Designing a binder for heme-binding protein 1, step by step

How can one small protein satisfy a surface that is both greasy and charged? The target is heme-binding protein 1 from Clupeocephala, and the chain shown may be one domain of it. Its site offers nonpolar side chains, among them Leu9, Phe10, Met64, Ile116, Phe138, Pro174 and Pro177. Between them sit charged ones: Arg60, Glu73, Glu143 and Arg180. A binder must cover the first group without leaving the second unanswered.

Target sequence: MFGMIKNSLFGNSEETQYKLLSSETKDGVSFEVRRYDPAKYATISSEGRTYEQVIGELVRKLLMYIGGSNEQEEAMGTAFPIIITVYPRNDGVFSRRLVVGIRIPSIYQQSPPTPIDSAIRIEERPGMTVYALQFGGFAGESEYRAEALRLTRTLGETAPFQRKQYFCCSYDPPLKPYGRRNEVWFLQEEP

The starting design is a 64-residue minibinder that meets this surface with two helices. Helix 1 runs along Ile116, Met64 and Leu175, while helix 2 lies over Phe138, Pro174 and Gly56. All structures and outcomes here are computed, not measured, so every effect on binding is a prediction.

Starting design: MKKPSKKQIKALRELIKQFREALEDLKRRMRSGNSEDFERNYRYVKDMLDDAIEDLREMEEEDD

The predicted pose of the binder on its target:
Amino acid sequence: MFGMIKNSLFGNSEETQYKLLSSETKDGVSFEVRRYDPAKYATISSEGRTYEQVIGELVRKLLMYIGGSNEQEEAMGTAFPIIITVYPRNDGVFSRRLVVGIRIPSIYQQSPPTPIDSAIRIEERPGMTVYALQFGGFAGESEYRAEALRLTRTLGETAPFQRKQYFCCSYDPPLKPYGRRNEVWFLQEEP
Amino acid sequence: MKKPSKKQIKALRELIKQFREALEDLKRRMRSGNSEDFERNYRYVKDMLDDAIEDLREMEEEDD
């Protein structure tokens, strides 16, 4: 039936809370508008390498931090999703800039464990409202780009969203073999 | 690469263990699933494992 034993790095994971503002279906495409509160994130940036060249390294380093590679030796669990900020070129291809972040779990928000790896920063992010499109299966750059295009077409050219960057989100640790859950998020611009 | 700490090495060893367990779990489940997604997921985890093993080897060499 479920027989899954939670163990190790991801045993105490949580999902980031949000306020659902709307759930919409347009032309057969379902998406949500959500509000996320301000929070602290552990982040790593990369310049000069492609998404495929570097994403595994960055995720692994953040998982090490979450798993106890911090001054307090706290094994925290993951607050999903893992959020990858990408900066598309005019043709939609990801630029060689990306930022990977994991939200600091709720019980550590006041005092996040101190990173040992100098590449990891603790970053406070402001609240944001996003358009979110969910999709399944394995997702690399090409899959995220396809869904971002789908969300763009669905929202239409007059919708107020940031076009210079967007978020690629994964709700599963890299260790989950099935049932992968991914999203693309477009930041809603304030009028 | 920065000088490794005992805490980083311990966390890296634990992560390697978990990657190996995930690959074994993936192998057991591949008989029932979508082979294309399994192959891409397997390669993703395998690449992370290989990179982690190389990082560990380098960190241990620097301790000499």

1. Problem: Ser5 sits near the start of the binder's helix 1 and has no steady contact with the target. The replacement is S5E, which swaps a small polar side chain for a larger, negatively charged one. Can a residue that touches nothing matter?
Solution: The new design ranks better in predicted binding and becomes the best design so far, so Glu5 is carried forward. Glu5 has no steady target contact either, so the contacts do not explain the gain.

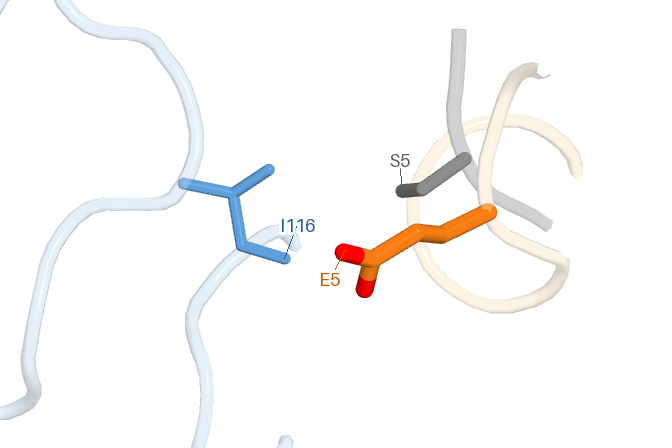
In S5E, the old Ser5 is gray, the new Glu5 orange and the target's Ile116 blue. These views use one predicted model apiece and draw its polar contacts as dashes; the description keeps to bonds found in a majority of the models.

2. Problem: Two residues along, the binder's Lys7 hydrogen-bonds to the backbone of the target's Glu71 and lies against Glu73 and Ile116. The replacement K7I gives up the charge and the hydrogen bond for a nonpolar side chain. Which does this spot prefer?
Solution: K7I is predicted to strengthen binding by a large margin, and Ile7 joins the best design so far. It rests against Ser69, Glu73 and Ile116. A likely reason is that a nonpolar side chain suits Ile116 better than a charged one.

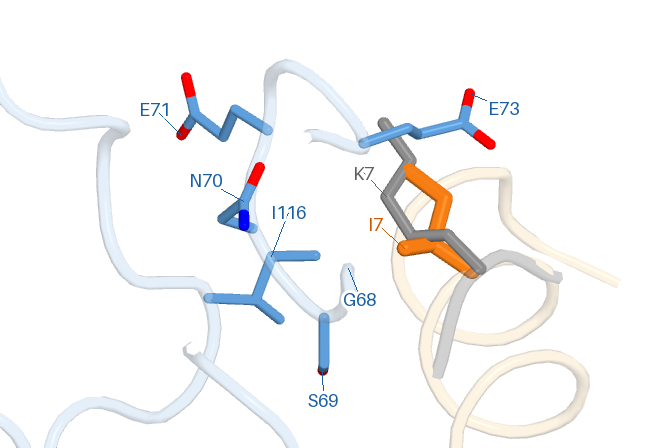
K7I, with the target's Gly68, Ser69, Asn70, Glu71, Glu73 and Ile116.

3. Problem: On helix 2, the binder's Met48 sits against the target's Gly56 and Pro174, with Arg60 nearby. The replacement M48E brings in a negative charge. Would a charge partner for Arg60 repay the loss of a nonpolar side chain?
Solution: Predicted binding is reduced, so Met48 stays. Glu48 does form a salt bridge with Arg60 and still touches Gly56, but contact with Pro174 is gone. The binder's Leu15 also loses Leu9 and Met64. Probably the new charge does not make up for the lost nonpolar contact.

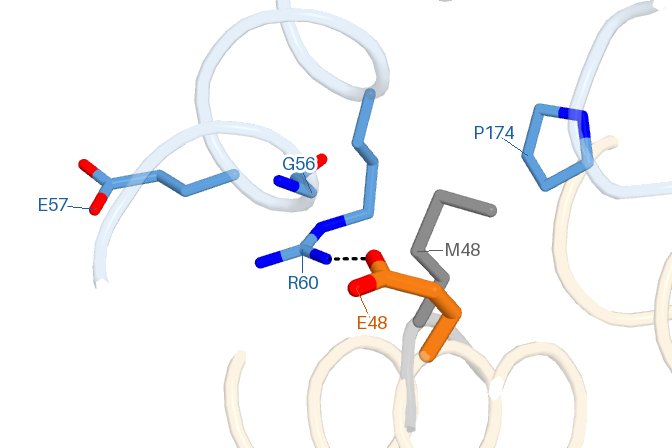
M48E, with the target's Gly56, Glu57, Arg60 and Pro174.

4. Problem: Ile7 now touches Ser69, Glu73 and Ile116. The replacement I7V keeps the side chain nonpolar and branched but makes it one carbon shorter. Does that carbon count?
Solution: The valine version ranks worse in predicted binding, and the best design so far keeps Ile7. Val7 meets the same three target residues, and the binder's Tyr44 even gains contact with Gly56. The smaller side chain may simply cover less nonpolar surface.

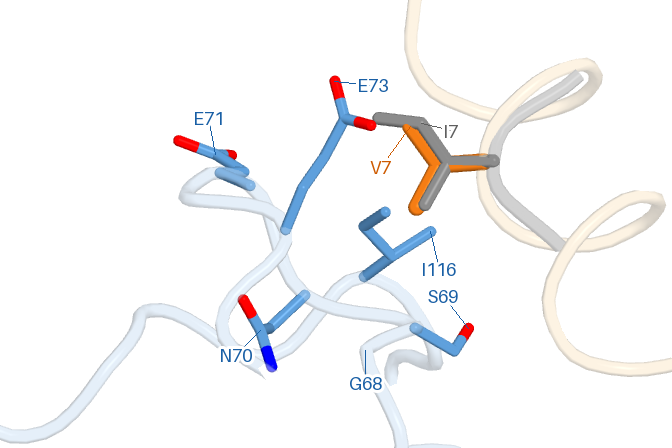
I7V, with the target's Gly68, Ser69, Asn70, Glu71, Glu73 and Ile116.

5. Problem: Two replacements arrive together, P4Q/Y44F. The binder's Pro4, at the start of helix 1, touches Ile116; Tyr44, on helix 2, touches Phe138 and Pro174. One change adds a polar side chain, and the other removes a hydroxyl from an aromatic ring. What does the pair do?
Solution: The pair ranks better in predicted binding, and both replacements enter the best design so far. Gln4 still touches Ile116. Phe44 stays on Phe138 but exchanges Pro174 for Gly56, while the binder's Ala22 loses Leu175. Since the two were never tried apart, neither can be given the credit.

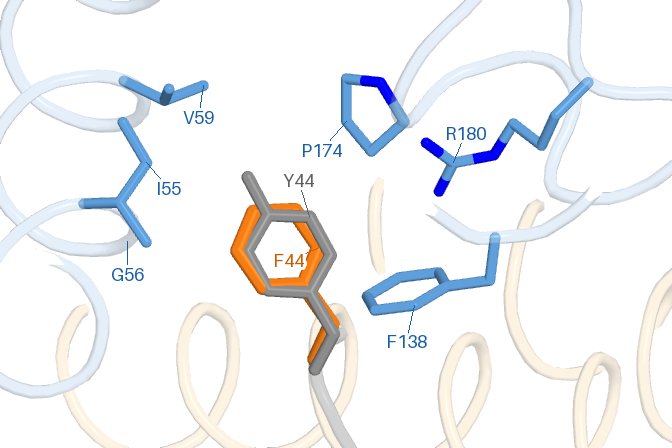
Y44F, with the target's Ile55, Gly56, Val59, Phe138, Pro174 and Arg180.

6. Problem: Midway along helix 1, the binder's Gln18 lies against the target's Leu9 and Phe10. The replacement Q18V offers these nonpolar neighbors a nonpolar side chain. Is like with like the answer here?
Solution: Q18V is predicted to weaken binding, and Gln18 remains. Val18 turns up against the target's Lys6 and Leu175 instead. The binder's Glu14 gains contacts with Met4 and Ile5, but Arg29 and Phe38 lose Tyr178, and Asn41 loses its hydrogen bond to the backbone of Pro177. Those distant losses may be what costs the design.

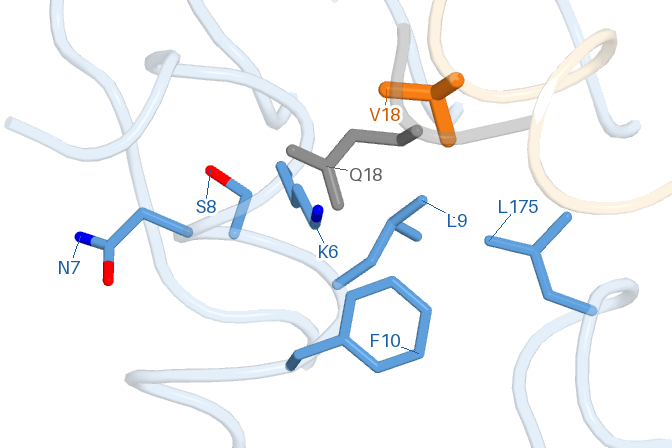
Q18V, with the target's Lys6, Asn7, Ser8, Leu9, Phe10 and Leu175.

7. Problem: M48E comes back, now with Gln4 and Phe44 in place. Met48 still touches Gly56 and Pro174. Does the changed neighborhood alter the verdict on a glutamate?
Solution: It does not: this version too ranks worse in predicted binding, and Met48 stays. Glu48 again pairs with Arg60 and again loses Pro174. Leu15 and Ala11 of the binder lose Met64 as well. The earlier inference still fits: the salt bridge seems a poor trade for nonpolar contact.

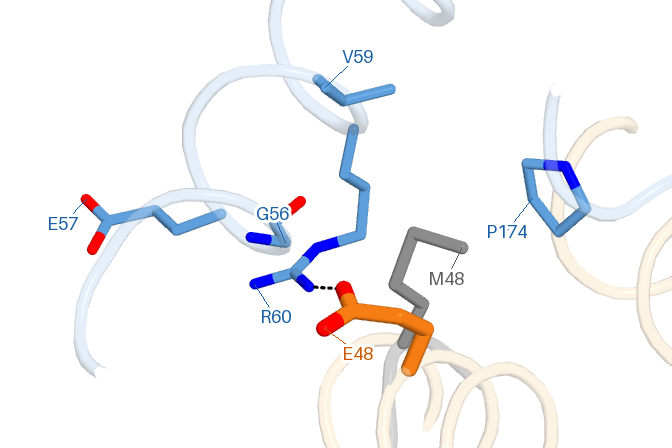
M48E in the later design, with the target's Gly56, Glu57, Val59, Arg60 and Pro174.

8. Problem: The binder's Lys3, near the beginning of helix 1, has no steady contact with the target. The replacement K3R keeps the positive charge on a longer side chain. Could it find a partner?
Solution: Predicted binding is essentially unchanged, so the best design so far keeps Lys3. Arg3 does form a salt bridge with the target's Glu73, and Gln4 gains contact with Glu71. Perhaps the salt bridge adds little because both charges could otherwise be satisfied by water.

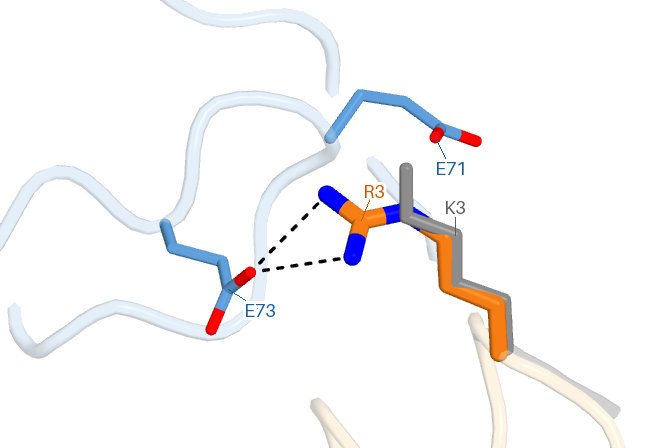
K3R, with the target's Glu71 and Glu73.

9. Problem: On helix 2, the binder's Arg40 touches the target's Phe138 and forms a salt bridge with Glu143. The replacement R40T is shorter and uncharged. How much does the design rely on that arginine?
Solution: Without Arg40, the design ranks worse in predicted binding, so the arginine stays. Thr40 still reaches Phe138 but cannot pair with Glu143, and losing that charge pairing is the likely cost. The binder's Asn41 also loses its hydrogen bond to Arg180, and Ala11 loses Met64.

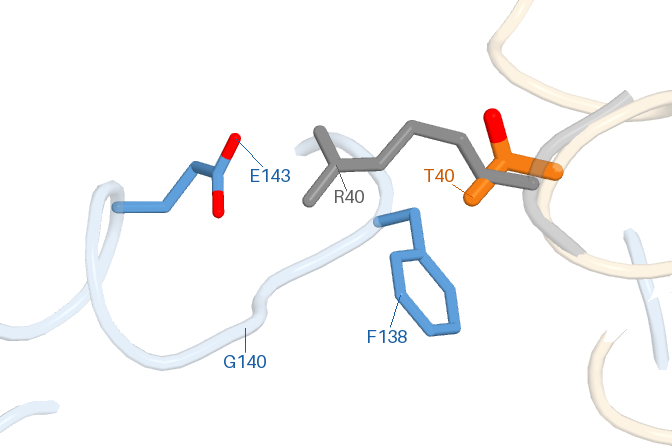
R40T, with the target's Phe138, Gly140 and Glu143.

10. Problem: Two replacements on helix 1 come together, L12I/R29F. The binder's Leu12 sits on Met64, while Arg29 touches and hydrogen-bonds to Tyr178. Can a reshaped nonpolar side chain and an aromatic ring do these jobs?
Solution: The pair is predicted to weaken binding, and neither replacement is carried forward. Ile12 keeps Met64. Phe29 touches Pro177 and Tyr178 but has no hydrogen bond to Tyr178, a plausible cost. Ala11 and Leu15 also lose Met64. The step cannot say which replacement is responsible.

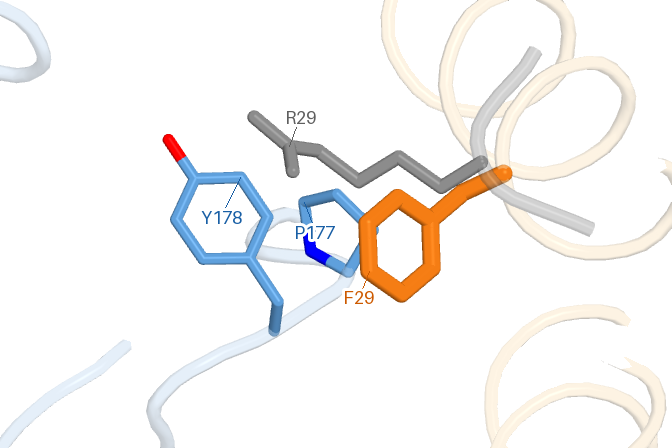
R29F, with the target's Pro177 and Tyr178.

11. Problem: Q18V returns with a partner, as Q18V/A22S. Gln18 touches Leu9 and Phe10, and the binder's Ala22, one helical turn on, touches Pro177. Does a small hydroxyl at position 22 change the picture?
Solution: The double replacement ranks worse in predicted binding, so Gln18 and Ala22 stay. Val18 again moves to Lys6 and Leu175, Ser22 touches Leu175 rather than Pro177, and Asn41 loses its contacts with Pro177. Q18V ranked worse alone, so the serine's own effect remains unknown.

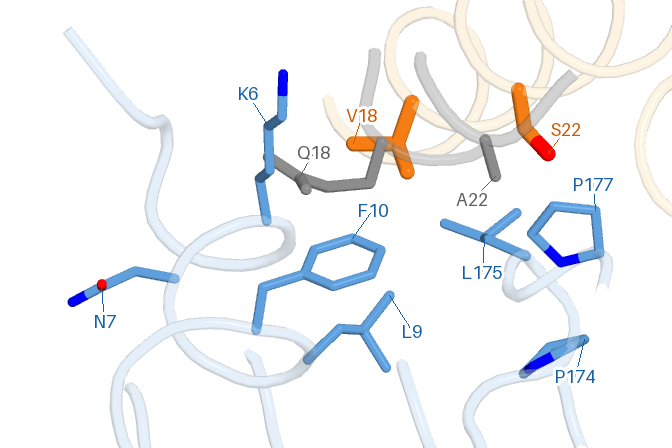
Q18V/A22S, with the target's Lys6, Asn7, Leu9, Phe10, Pro174, Leu175 and Pro177.

12. Problem: The binder's Leu12 faces the target's Met64. The replacement L12F puts a larger, aromatic side chain there. Is bigger better?
Solution: Predicted binding is reduced, and Leu12 keeps its place. Phe12 still touches Met64, and Arg29 and Phe38 gain Pro177, yet Asn41 loses both its contact with Pro177 and its hydrogen bond to that residue's backbone. The ring may be too bulky for the space leucine fills.

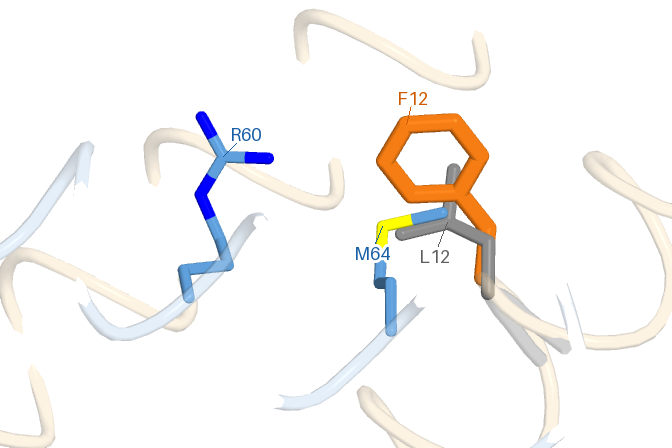
L12F, with the target's Arg60 and Met64.

13. Problem: Met48, still on Gly56 and Pro174, now meets the replacement M48I. This one stays nonpolar but is branched and shorter. If only greasiness matters, should it not serve equally well?
Solution: It ranks worse in predicted binding, and methionine remains in the best design so far. Ile48 touches Gly56 and Arg60 but not Pro174, the same contact that glutamate lost. The longer methionine may suit this spot better. Arg29 also loses its hydrogen bond to Tyr178.

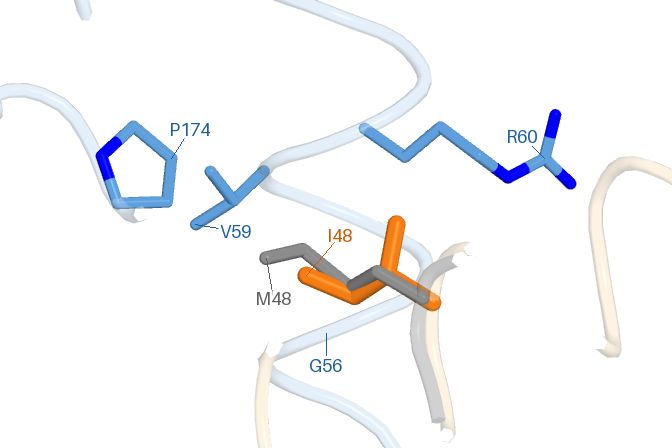
M48I, with the target's Gly56, Val59, Arg60 and Pro174.

14. Problem: I7V is now joined by a change on helix 2, giving I7V/N41Q. Ile7 touches Ser69, Glu73 and Ile116. Asn41 touches Phe138 and Pro177, and hydrogen-bonds to Arg180 and to the backbone of Pro177. Will a longer amide hold on to its partners?
Solution: The pair is predicted to weaken binding, so Ile7 and Asn41 stay. Val7 keeps its contacts. Gln41 keeps Phe138 but now hydrogen-bonds to the backbones of Pro174 and Lys176, losing Arg180. I7V ranked worse alone, so the share due to glutamine is unclear.

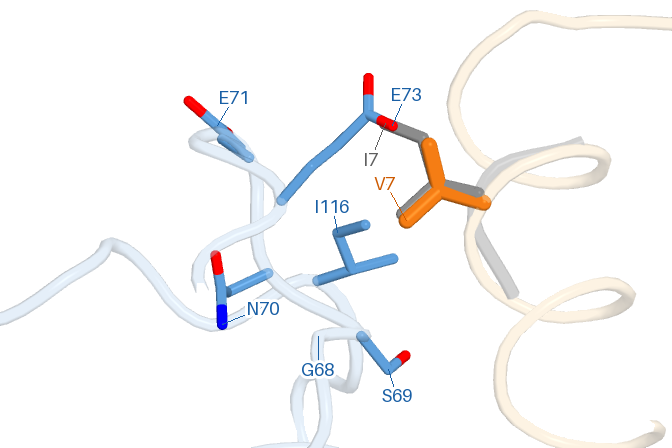
I7V, with the target's Gly68, Ser69, Asn70, Glu71, Glu73 and Ile116.

15. Problem: The binder's Glu14, on helix 1, lies against the target's Leu9. The replacement E14L trades its charge for a nonpolar side chain. Is this another place where grease pays?
Solution: Predicted binding is about the same, and the best design so far keeps Glu14. Leu14 loses Leu9 and makes only a slight contact with Gly67, which may be why removing the charge brings no gain.

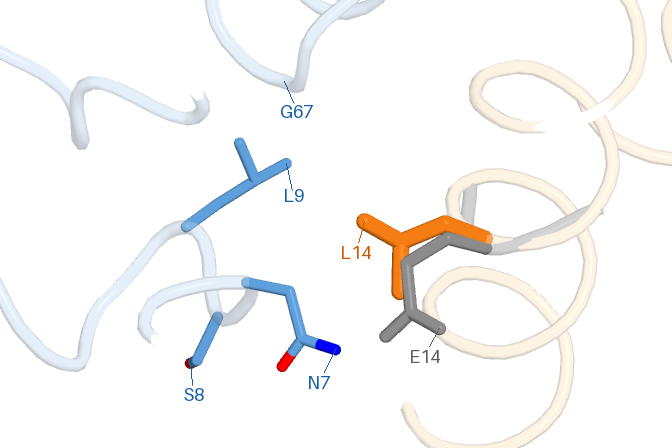
E14L, with the target's Asn7, Ser8, Leu9 and Gly67.

16. Problem: Gln18 rests on Leu9 and Phe10. The replacement Q18Y supplies a large aromatic side chain that could cover more of the target. Does wider coverage mean tighter binding?
Solution: Not in this model: Q18Y ranks worse in predicted binding, and Gln18 stays. Tyr18 keeps Leu9 and Phe10 and adds Ile5, Lys6 and Leu175. But Arg29 and Phe38 lose Tyr178, and Asn41 loses its hydrogen bond to the backbone of Pro177, just as with Q18V. Local gains may not offset those losses.

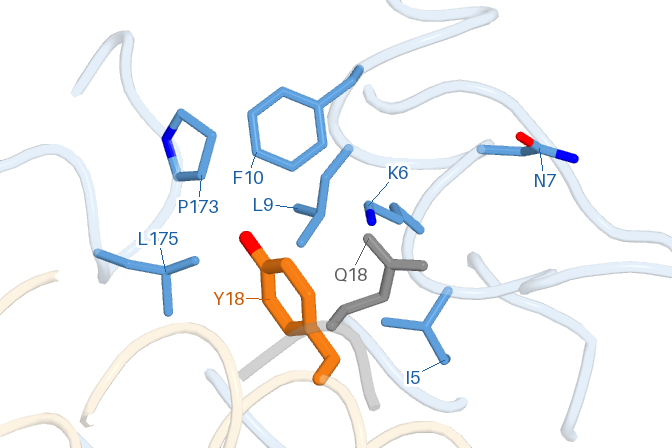
Q18Y, with the target's Ile5, Lys6, Asn7, Leu9, Phe10, Pro173 and Leu175.

The overall best is therefore the design carrying S5E, K7I, P4Q and Y44F. It ranks far better than the start in predicted binding, and its modeled interface is confident.

Final design: MKKQEKIQIKALRELIKQFREALEDLKRRMRSGNSEDFERNYRFVKDMLDDAIEDLREMEEEDD

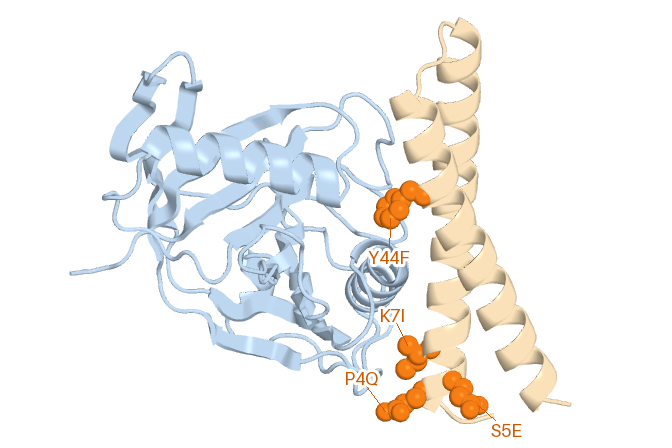
The whole final complex, with the target pale blue, the binder pale orange and the side chains that differ from the start as orange spheres.

What does this target want from a binder? On helix 1, the predictions favor isoleucine at position 7, against Ile116; lysine and valine both do worse. Position 12 favors leucine on Met64 over phenylalanine, while isoleucine was tried only alongside another change. Position 18 favors glutamine, since neither valine nor tyrosine helps. On helix 2, position 48 favors methionine, long and nonpolar, against Gly56 and Pro174, and position 40 favors arginine, paired with Glu143. Gln4 and Phe44 are favored as a pair, and Glu5 is favored for reasons the contacts do not show. Arg29 and Asn41 hold the region around Tyr178 and Pro177, though their replacements were tested only in company. Positions 3 and 14 tolerate the changes tried. The predictions advise against giving up nonpolar contact for a new salt bridge at position 48, and against judging a replacement by its local contacts alone.